# Side-chain replacements in an antibody Fv modelled against an endospore appendage protein

The target is the endospore appendages core domain-containing protein of Halobacillus yeomjeoni.

Target sequence: MSSCSANGSSDICGNFRLPCNSGLIDIFNIVGNKKKATGSITIFFDTGCSDHLQIVIEDSKNCQLVFTVNEGSTRTLVVDDFVKIQLSCPHCSNLKPCVGKYCLDYKLKAIKKEYYY

Starting Fv, with heavy (HC) and light (LC) chains each numbered sequentially: VH: DVQLQESGPSLVKPSQTLSLTCSVTGDSIKNFHWSWIRKFPGNRLEYMGYVDHNGRAKYNPSLKSRISITRDTSKNQYYLDLNSVTTEDTATYYCANYHLVYWGQGTLVTVSA VL: DIVLTQSPATLSVTPGNSVSLSCRASQSIDELLHWYQQKSHESPRLLIKYASTLDSGIPSRFRGRGRGTRFRLSINSVETEDFGMYFCQQSAKFPYTFGGGTKLEIK

Predicted complex (target, then binder):
Amino acid sequence: MSSCSANGSSDICGNFRLPCNSGLIDIFNIVGNKKKATGSITIFFDTGCSDHLQIVIEDSKNCQLVFTVNEGSTRTLVVDDFVKIQLSCPHCSNLKPCVGKYCLDYKLKAIKKEYYY
Amino acid sequence: DVQLQESGPSLVKPSQTLSLTCSVTGDSIKNFHWSWIRKFPGNRLEYMGYVDHNGRAKYNPSLKSRISITRDTSKNQYYLDLNSVTTEDTATYYCANYHLVYWGQGTLVTVSA
Amino acid sequence: DIVLTQSPATLSVTPGNSVSLSCRASQSIDELLHWYQQKSHESPRLLIKYASTLDSGIPSRFRGRGRGTRFRLSINSVETEDFGMYFCQQSAKFPYTFGGGTKLEIK
């Protein structure tokens, strides 16, 4: 049923538990270089060692943007172009892991090439 | 507490590779991200790049293919290599954690014939 | 790259007076702006994170505010230990960038 899945939307939800002072942990990654995603990224940051959880979004042109979610809060980002989403638990005064949930609602799109000749 | 210390040569000739080591104490480097920053004469700071917890790196495009950041978790160290240096690479080099909270003391590297 | 423009370049002040430093971003960086102090022969020291949150151990005479493209660092009743360089830094878009600095010096 390839024609149905080619234009369909996808919902992915998960939990995260990141060590305090963690680096970037992948929660979404498109393998290859032919597709990008457009859609919504919802992150709930429950508790952690930092007041701010970092969300790092990489687009199809390898541009990396950083956003935050406050402890106890949910943030939804609507993004036109993403291929990778990562989370980071910044350092603070304790060792409590950053925990929470995420949901993605997205469509895959082909990456358009600009013709120069 | 986490402490970082840079080491390496203070003088490098043009066209050679500048190589620095950051030694980390007080915690293991393997689950974290680690950065290099430099400060030019005249107080201009430049973020050079980082190495992630998988040993993969991301570099400032201004440094193109000249830069390499690697690590050795068994020695609790990470490294900067900057190829084909010129006098414009003369700066104080700092290692720091990814979030730029813990900094090394800095090491001045002069590129001179 | 996101350009951070700090002003003034130099600020002369008598201890006990209050000052305000400016940082302007070339595009919106939301609250992802951080302030550092650097004294002679020392490493940068984080003062303010996420525009307005004091880092642990930083005196309450320091205050940050702003969102989007315009940010300020205020120091109430400047003390002699506060003289040195001040840098803003953005973490919203890689590569992360620093402002050109403001030198705070004794009048």

Every structure and outcome described here is a prediction, and no binding measurement enters the account.

## CDR-H1, CDR-H2 and the target loop from Asn21 to Leu24

The first variant carries HC F32M, which our calculations indicate favors complex formation with the target. In CDR-H1, Phe32 rests against target Asn21 and Ser22, whereas methionine touches only Asn21. A flexible chain may fit this polar loop more comfortably than a rigid ring, although the contacts alone do not explain the gain. This variant becomes the incumbent, the best design so far and the basis for the next replacement.

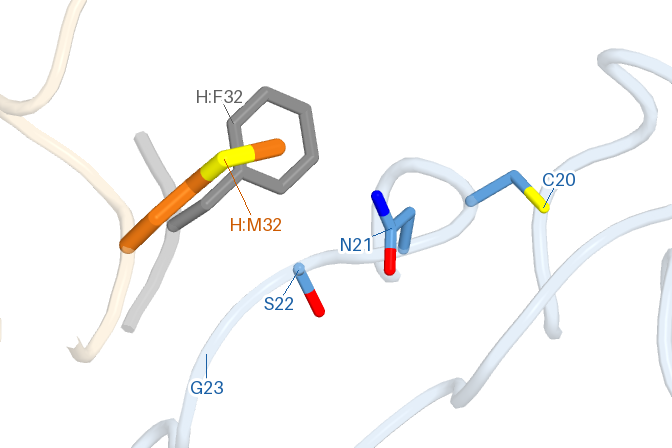
HC F32M beside target Asn21, Ser22 and Gly23, with the old side chain in gray, the new one in orange and target residues in blue. Dashes in these pictures mark polar contacts in a single prediction; the description keeps to bonds found in a majority of the models.

Relative to the incumbent, HC H53K makes the predicted interaction neither stronger nor weaker. His53 of CDR-H2 forms a hydrogen bond to the backbone of target Leu24, and lysine instead lies against target Ile25. The new nonpolar contact may roughly repay the lost bond. The incumbent keeps its histidine.

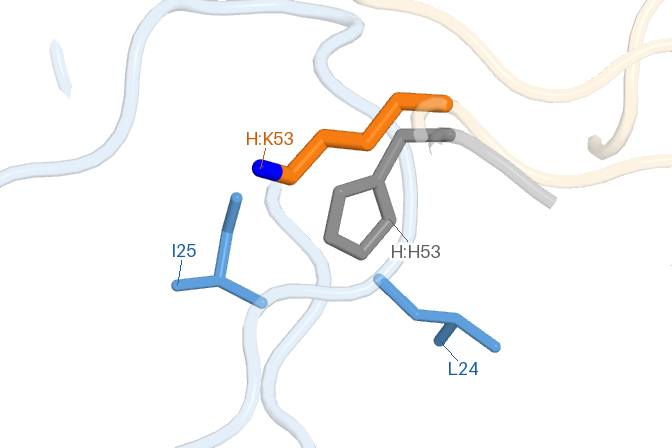
HC H53K with target Leu24 and Ile25.

HC H33D yields a binder expected to grip the target far more firmly. His33 of CDR-H1 touches target Gly23 and Leu24 and hydrogen-bonds to the Leu24 backbone. Aspartate retains that bond and the Gly23 contact but no longer leans on Leu24. Elsewhere, HC Asn31 gains a backbone-to-backbone hydrogen bond with Gly23, and HC Tyr102 settles against target His91. A carboxylate is a good acceptor for a backbone amide, and the smaller side chain plausibly lets the two loops sit closer. Asp33 joins Met32 in the incumbent.

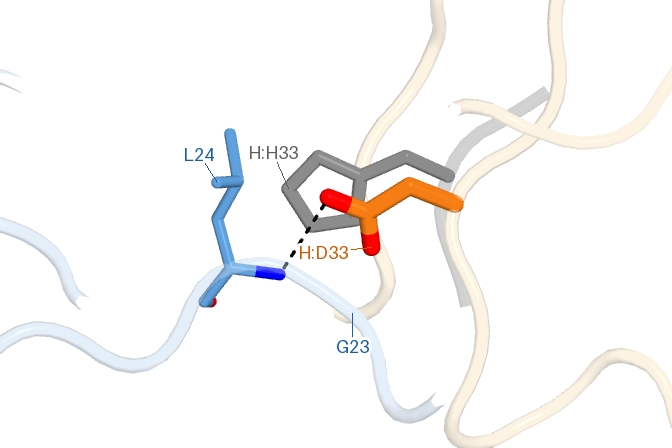
HC H33D with target Gly23 and Leu24.

## CDR-H3 and the light chain, from target Val66 to His91

Carrying HC N31D and HC Y102F together, the binder is predicted to attach about as firmly as the incumbent. Asp31 in CDR-H1 preserves the bond to target Gly23, as befits a main-chain interaction. Phe102 in CDR-H3 still meets target His91 but, lacking a hydroxyl, gives up the hydrogen bond to it. LC Tyr96 also loses its bond to target Gln64. Neither bond seems essential, though the replacements could mask each other, and the pair is set aside.

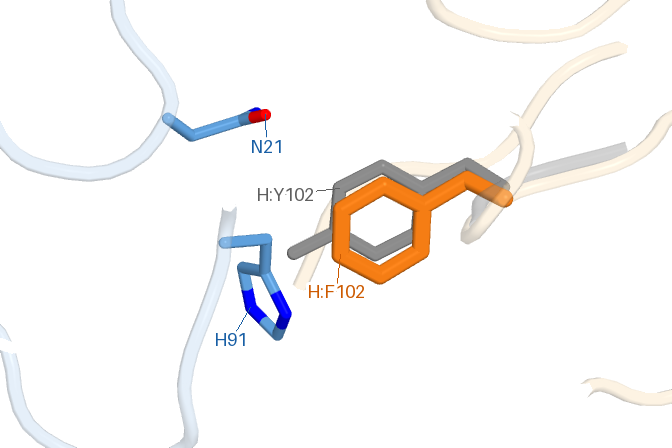
HC Y102F with target Asn21 and His91.

Variant LC L32W is predicted to lower affinity sharply. Leu32 of CDR-L1 sits against Val66 and Thr68 on a target strand. With tryptophan, the complex cannot be modelled reliably, so its contacts are unknown. The likeliest reading is that an indole is too large for a space that suits leucine, which is retained.

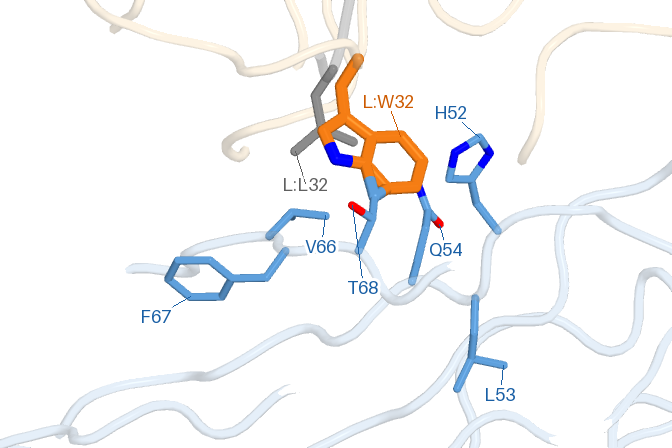
LC L32W among target His52, Gln54, Val66, Phe67 and Thr68.

Our calculations find the combination of HC Y102W and LC K93M essentially neutral toward complex formation. Trp102 loses the hydrogen bond that tyrosine makes to target His91, but stays against that residue and also reaches target Asn21. In CDR-L3, Met93 lies on target Leu65 just as lysine does, suggesting that this contact uses the aliphatic chain more than the charge. Neither replacement is kept.

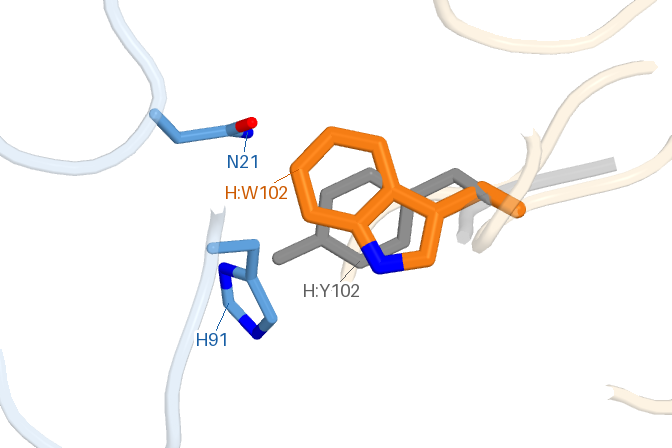
HC Y102W with target Asn21 and His91.

LC S91L leaves the modelled interaction about as strong as the incumbent's. Serine at this CDR-L3 position only grazes target Val66, and the larger leucine does no more. LC Tyr96 gains contact with Val66, while LC Glu31 loses its hydrogen bond to target Thr68. The added hydrophobic bulk apparently finds little target surface to cover, and serine stays.

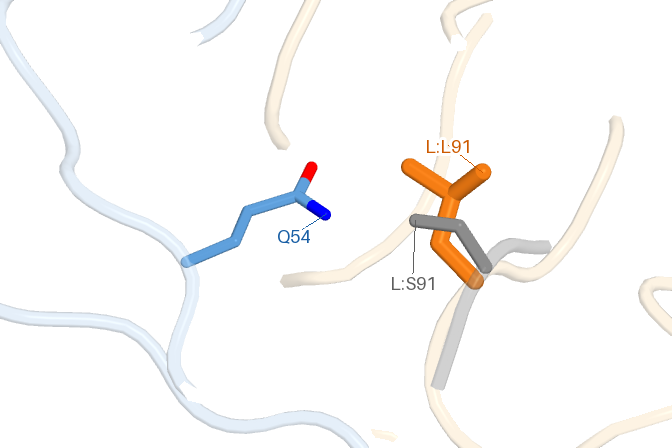
LC S91L near target Gln54.

HC V101Y gives a binder whose computed grip is much the same as the incumbent's. Val101 of CDR-H3 touches target His91, and tyrosine extends this contact to target Pro90. LC Tyr96 again meets target Val66, but HC Tyr102 loses both its hydrogen bond and its packing with His91. The adjacent tyrosines may be competing for one surface, and the replacement is not adopted.

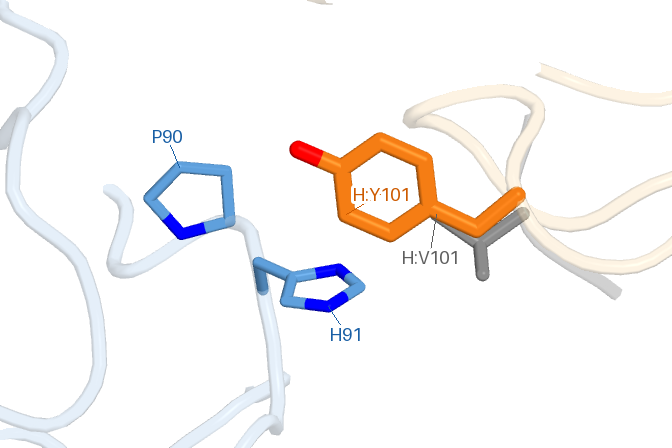
HC V101Y with target Pro90 and His91.

With HC N97Q, the binder is expected to attach with roughly equal firmness. Asn97 of CDR-H3 is at the edge of contact with target Asn21, and the longer glutamine reaches it with a hydrogen bond. However, the bonds from HC His99 to target Ser88 and from LC Glu31 to target Thr68 disappear, perhaps cancelling the benefit. The incumbent is unchanged.

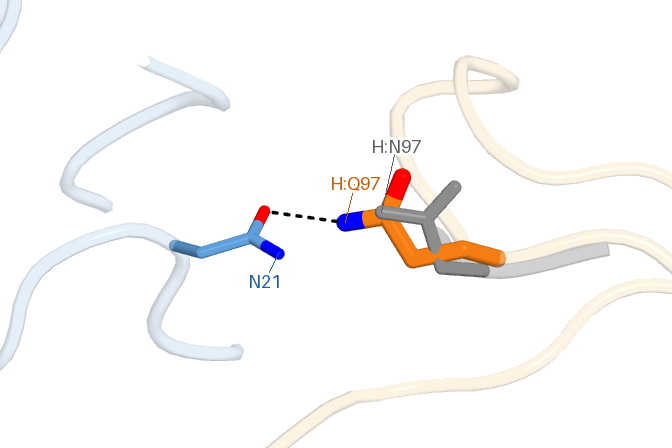
HC N97Q with target Asn21.

## CDR-H2 opposite target Asp26 and Lys84

Variant HC R56P is classed as affinity-preserving in the predictions. Arg56 forms a salt bridge with target Asp26 but also lies near the like charge of target Lys84. Proline makes no lasting contact, removing attraction and repulsion together. HC Asp52 now hydrogen-bonds to target Gln86 while approaching the like-charged Asp26, and LC Tyr96 touches target Val66. Arginine remains in the incumbent.

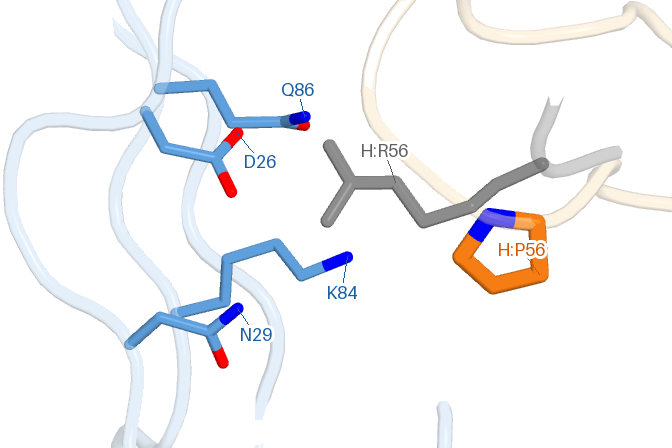
HC R56P facing target Asp26, Asn29, Lys84 and Gln86.

The calculations indicate that the charge reversal HC R56D is also neutral toward complex formation. Aspartate gives up the bridge to target Asp26 and does not pair with target Lys84, possibly because it is too short. LC Tyr96 gains contact with target Val66, and HC His99 loses its bond to target Ser88. This variant is likewise set aside.

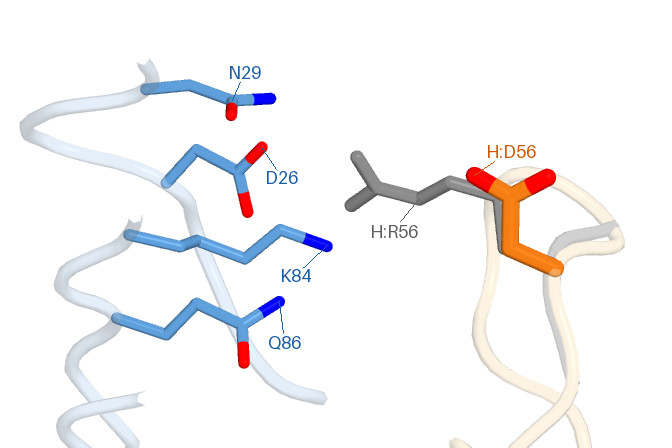
HC R56D facing target Asp26, Asn29, Lys84 and Gln86.

Relative to the incumbent, HC R56M neither strengthens nor weakens the predicted interaction. Methionine is long but uncharged, and finds no persistent partner on the target. Since proline, aspartate and methionine all perform like arginine, the salt bridge probably has little net value, perhaps because Lys84 offsets it. Arg56 stays.

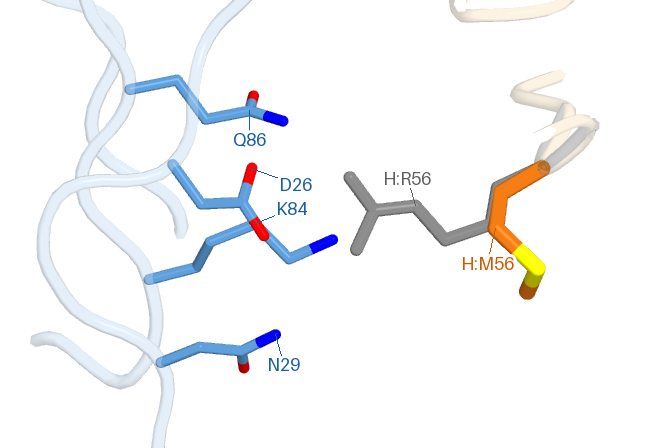
HC R56M facing target Asp26, Asn29, Lys84 and Gln86.

## The light chain and CDR-H2 along the target strands and loops

LC A92E yields a binder predicted to grip the target far less firmly. Ala92 of CDR-L3 forms a backbone-to-backbone hydrogen bond with target Val66, and the glutamate variant gives no trustworthy model of the complex. Such pairing requires the main chains to approach closely, so a longer, charged side chain may be crowded or stripped of water beside the hydrophobic Leu65, Val66 and Phe67 of the target. Alanine is retained.

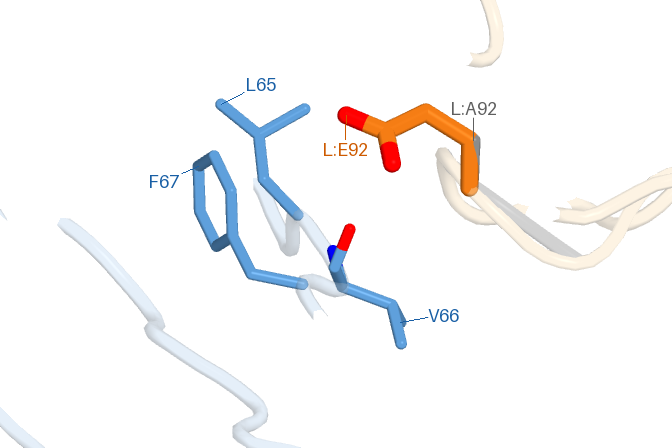
LC A92E, laid onto the pose of the earlier design, with target Leu65, Val66 and Phe67.

Carrying LC K49Q, the binder should attach about as firmly as before, according to the models. The framework residue Lys49 hydrogen-bonds to the backbone of target His91, which glutamine scarcely reaches. LC Asp55 gains a bond to His91 and LC Tyr50 meets target Pro90, while HC Tyr102 leaves His91 and HC His99 loses its bond to target Ser88. This region seems able to exchange partners at little cost, and the incumbent stands.

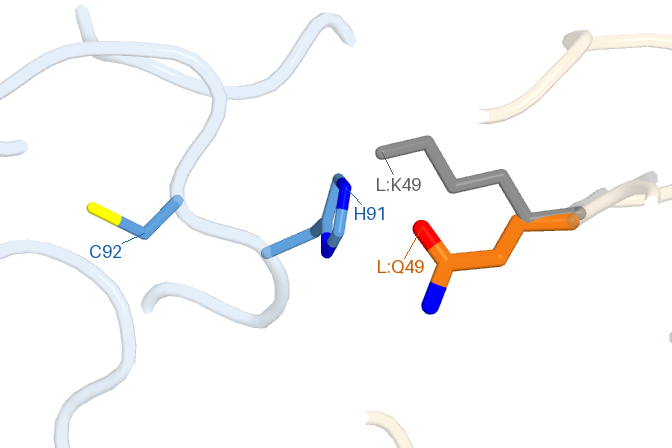
LC K49Q with target His91 and Cys92.

The variant combining HC H53K and LC D30E is predicted to enhance affinity. In the incumbent, HC His53 lies against target Gly23 and Leu24, and lysine shifts this contact to Gly23 and Ile25. In CDR-L1, Asp30 now only brushes target Arg75, its salt-bridge partner in the starting design, and the longer glutamate restores the bridge. LC Glu31 loses a hydrogen bond to target His52. The earlier neutrality of H53K makes the bridge a tempting explanation, but that comparison lacked HC Asp33, and D30E is not tested alone. Both replacements enter the incumbent.

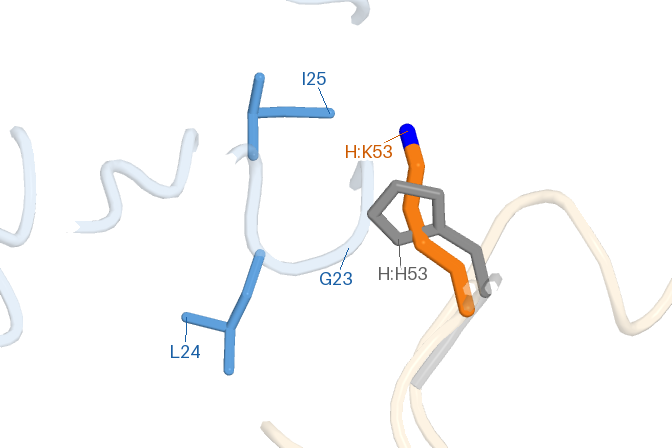
HC H53K with target Gly23, Leu24 and Ile25.

Our calculations indicate that LC Y96L neither favors nor disfavors complex formation. Tyr96 of CDR-L3 hydrogen-bonds to target Gln64, whereas leucine has no hydroxyl and makes no stable contact. The bond therefore appears dispensable, although tyrosine is kept for want of an improvement.

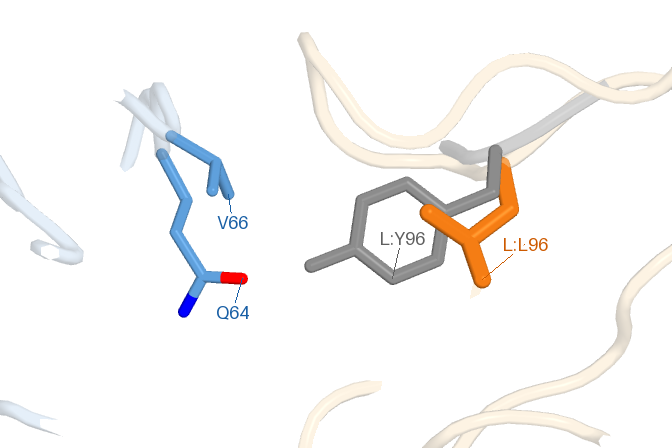
LC Y96L with target Gln64 and Val66.

LC E31D leaves the computed interaction about level with the incumbent's. Glu31 of CDR-L1 lies against target His52 and hydrogen-bonds to target Thr68, while the shorter aspartate bonds to His52 instead. Either carboxylate seems able to find a polar partner here, and glutamate remains.

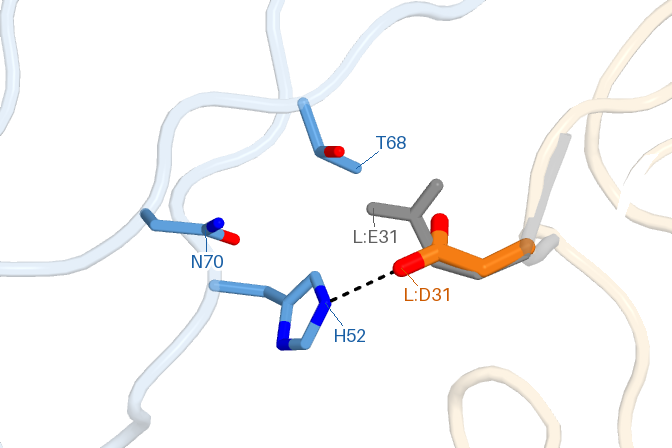
LC E31D with target His52, Thr68 and Asn70.

HC K53R with HC Y98W yields a binder expected to grip just as firmly as the incumbent. Arg53 reproduces the contacts of lysine with target Gly23 and Ile25. In CDR-H3, Trp98 keeps the contact of tyrosine with target Leu24 and extends to target Gln54 and Val56, but HC Val101 parts from target His91. The broader aromatic contact brings no net gain in this combination, which is not adopted.

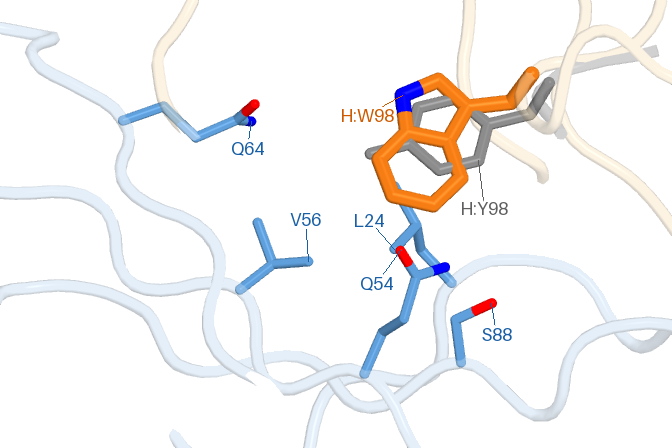
HC Y98W among target Leu24, Gln54, Val56, Gln64 and Ser88.

## The interface as a whole

The best design carries HC F32M, H33D and H53K together with LC D30E. Its interface is modelled with confidence, and it is predicted to bind far better than the starting Fv.

Final sequence: VH: DVQLQESGPSLVKPSQTLSLTCSVTGDSIKNMDWSWIRKFPGNRLEYMGYVDKNGRAKYNPSLKSRISITRDTSKNQYYLDLNSVTTEDTATYYCANYHLVYWGQGTLVTVSA VL: DIVLTQSPATLSVTPGNSVSLSCRASQSIEELLHWYQQKSHESPRLLIKYASTLDSGIPSRFRGRGRGTRFRLSINSVETEDFGMYFCQQSAKFPYTFGGGTKLEIK

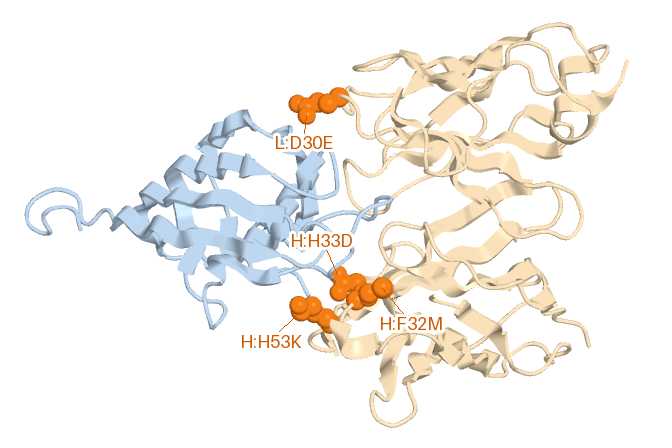
The whole final complex, with the target in pale blue, the binder in pale orange and side chains that differ from the start as orange spheres.

At the target loop from Asn21 to Leu24, the predictions favor a small hydrogen-bond acceptor, aspartate, at HC 33 and a flexible methionine at HC 32. They also favor lysine at HC 53, against target Gly23 and Ile25, in combination with a glutamate at LC 30 long enough to reach target Arg75.

Along the target strand from Gln64 to Thr68, they favor preserving a close fit, with a medium-sized aliphatic residue at LC 32 and a small one at LC 92. The backbones of LC Ala92 and Phe94 pair with this strand, and tryptophan at LC 32 and glutamate at LC 92 are the replacements most clearly to avoid.

The contacts around target His91, the salt bridge from HC Arg56 and the hydrogen bond from LC Tyr96 are more tolerant, and enlarging the CDR-H3 side chains brings no predicted advantage in the variants examined. Overall, the predictions favor side chains sized to fit the Asn21 loop and the Val66 strand over simply adding contacts.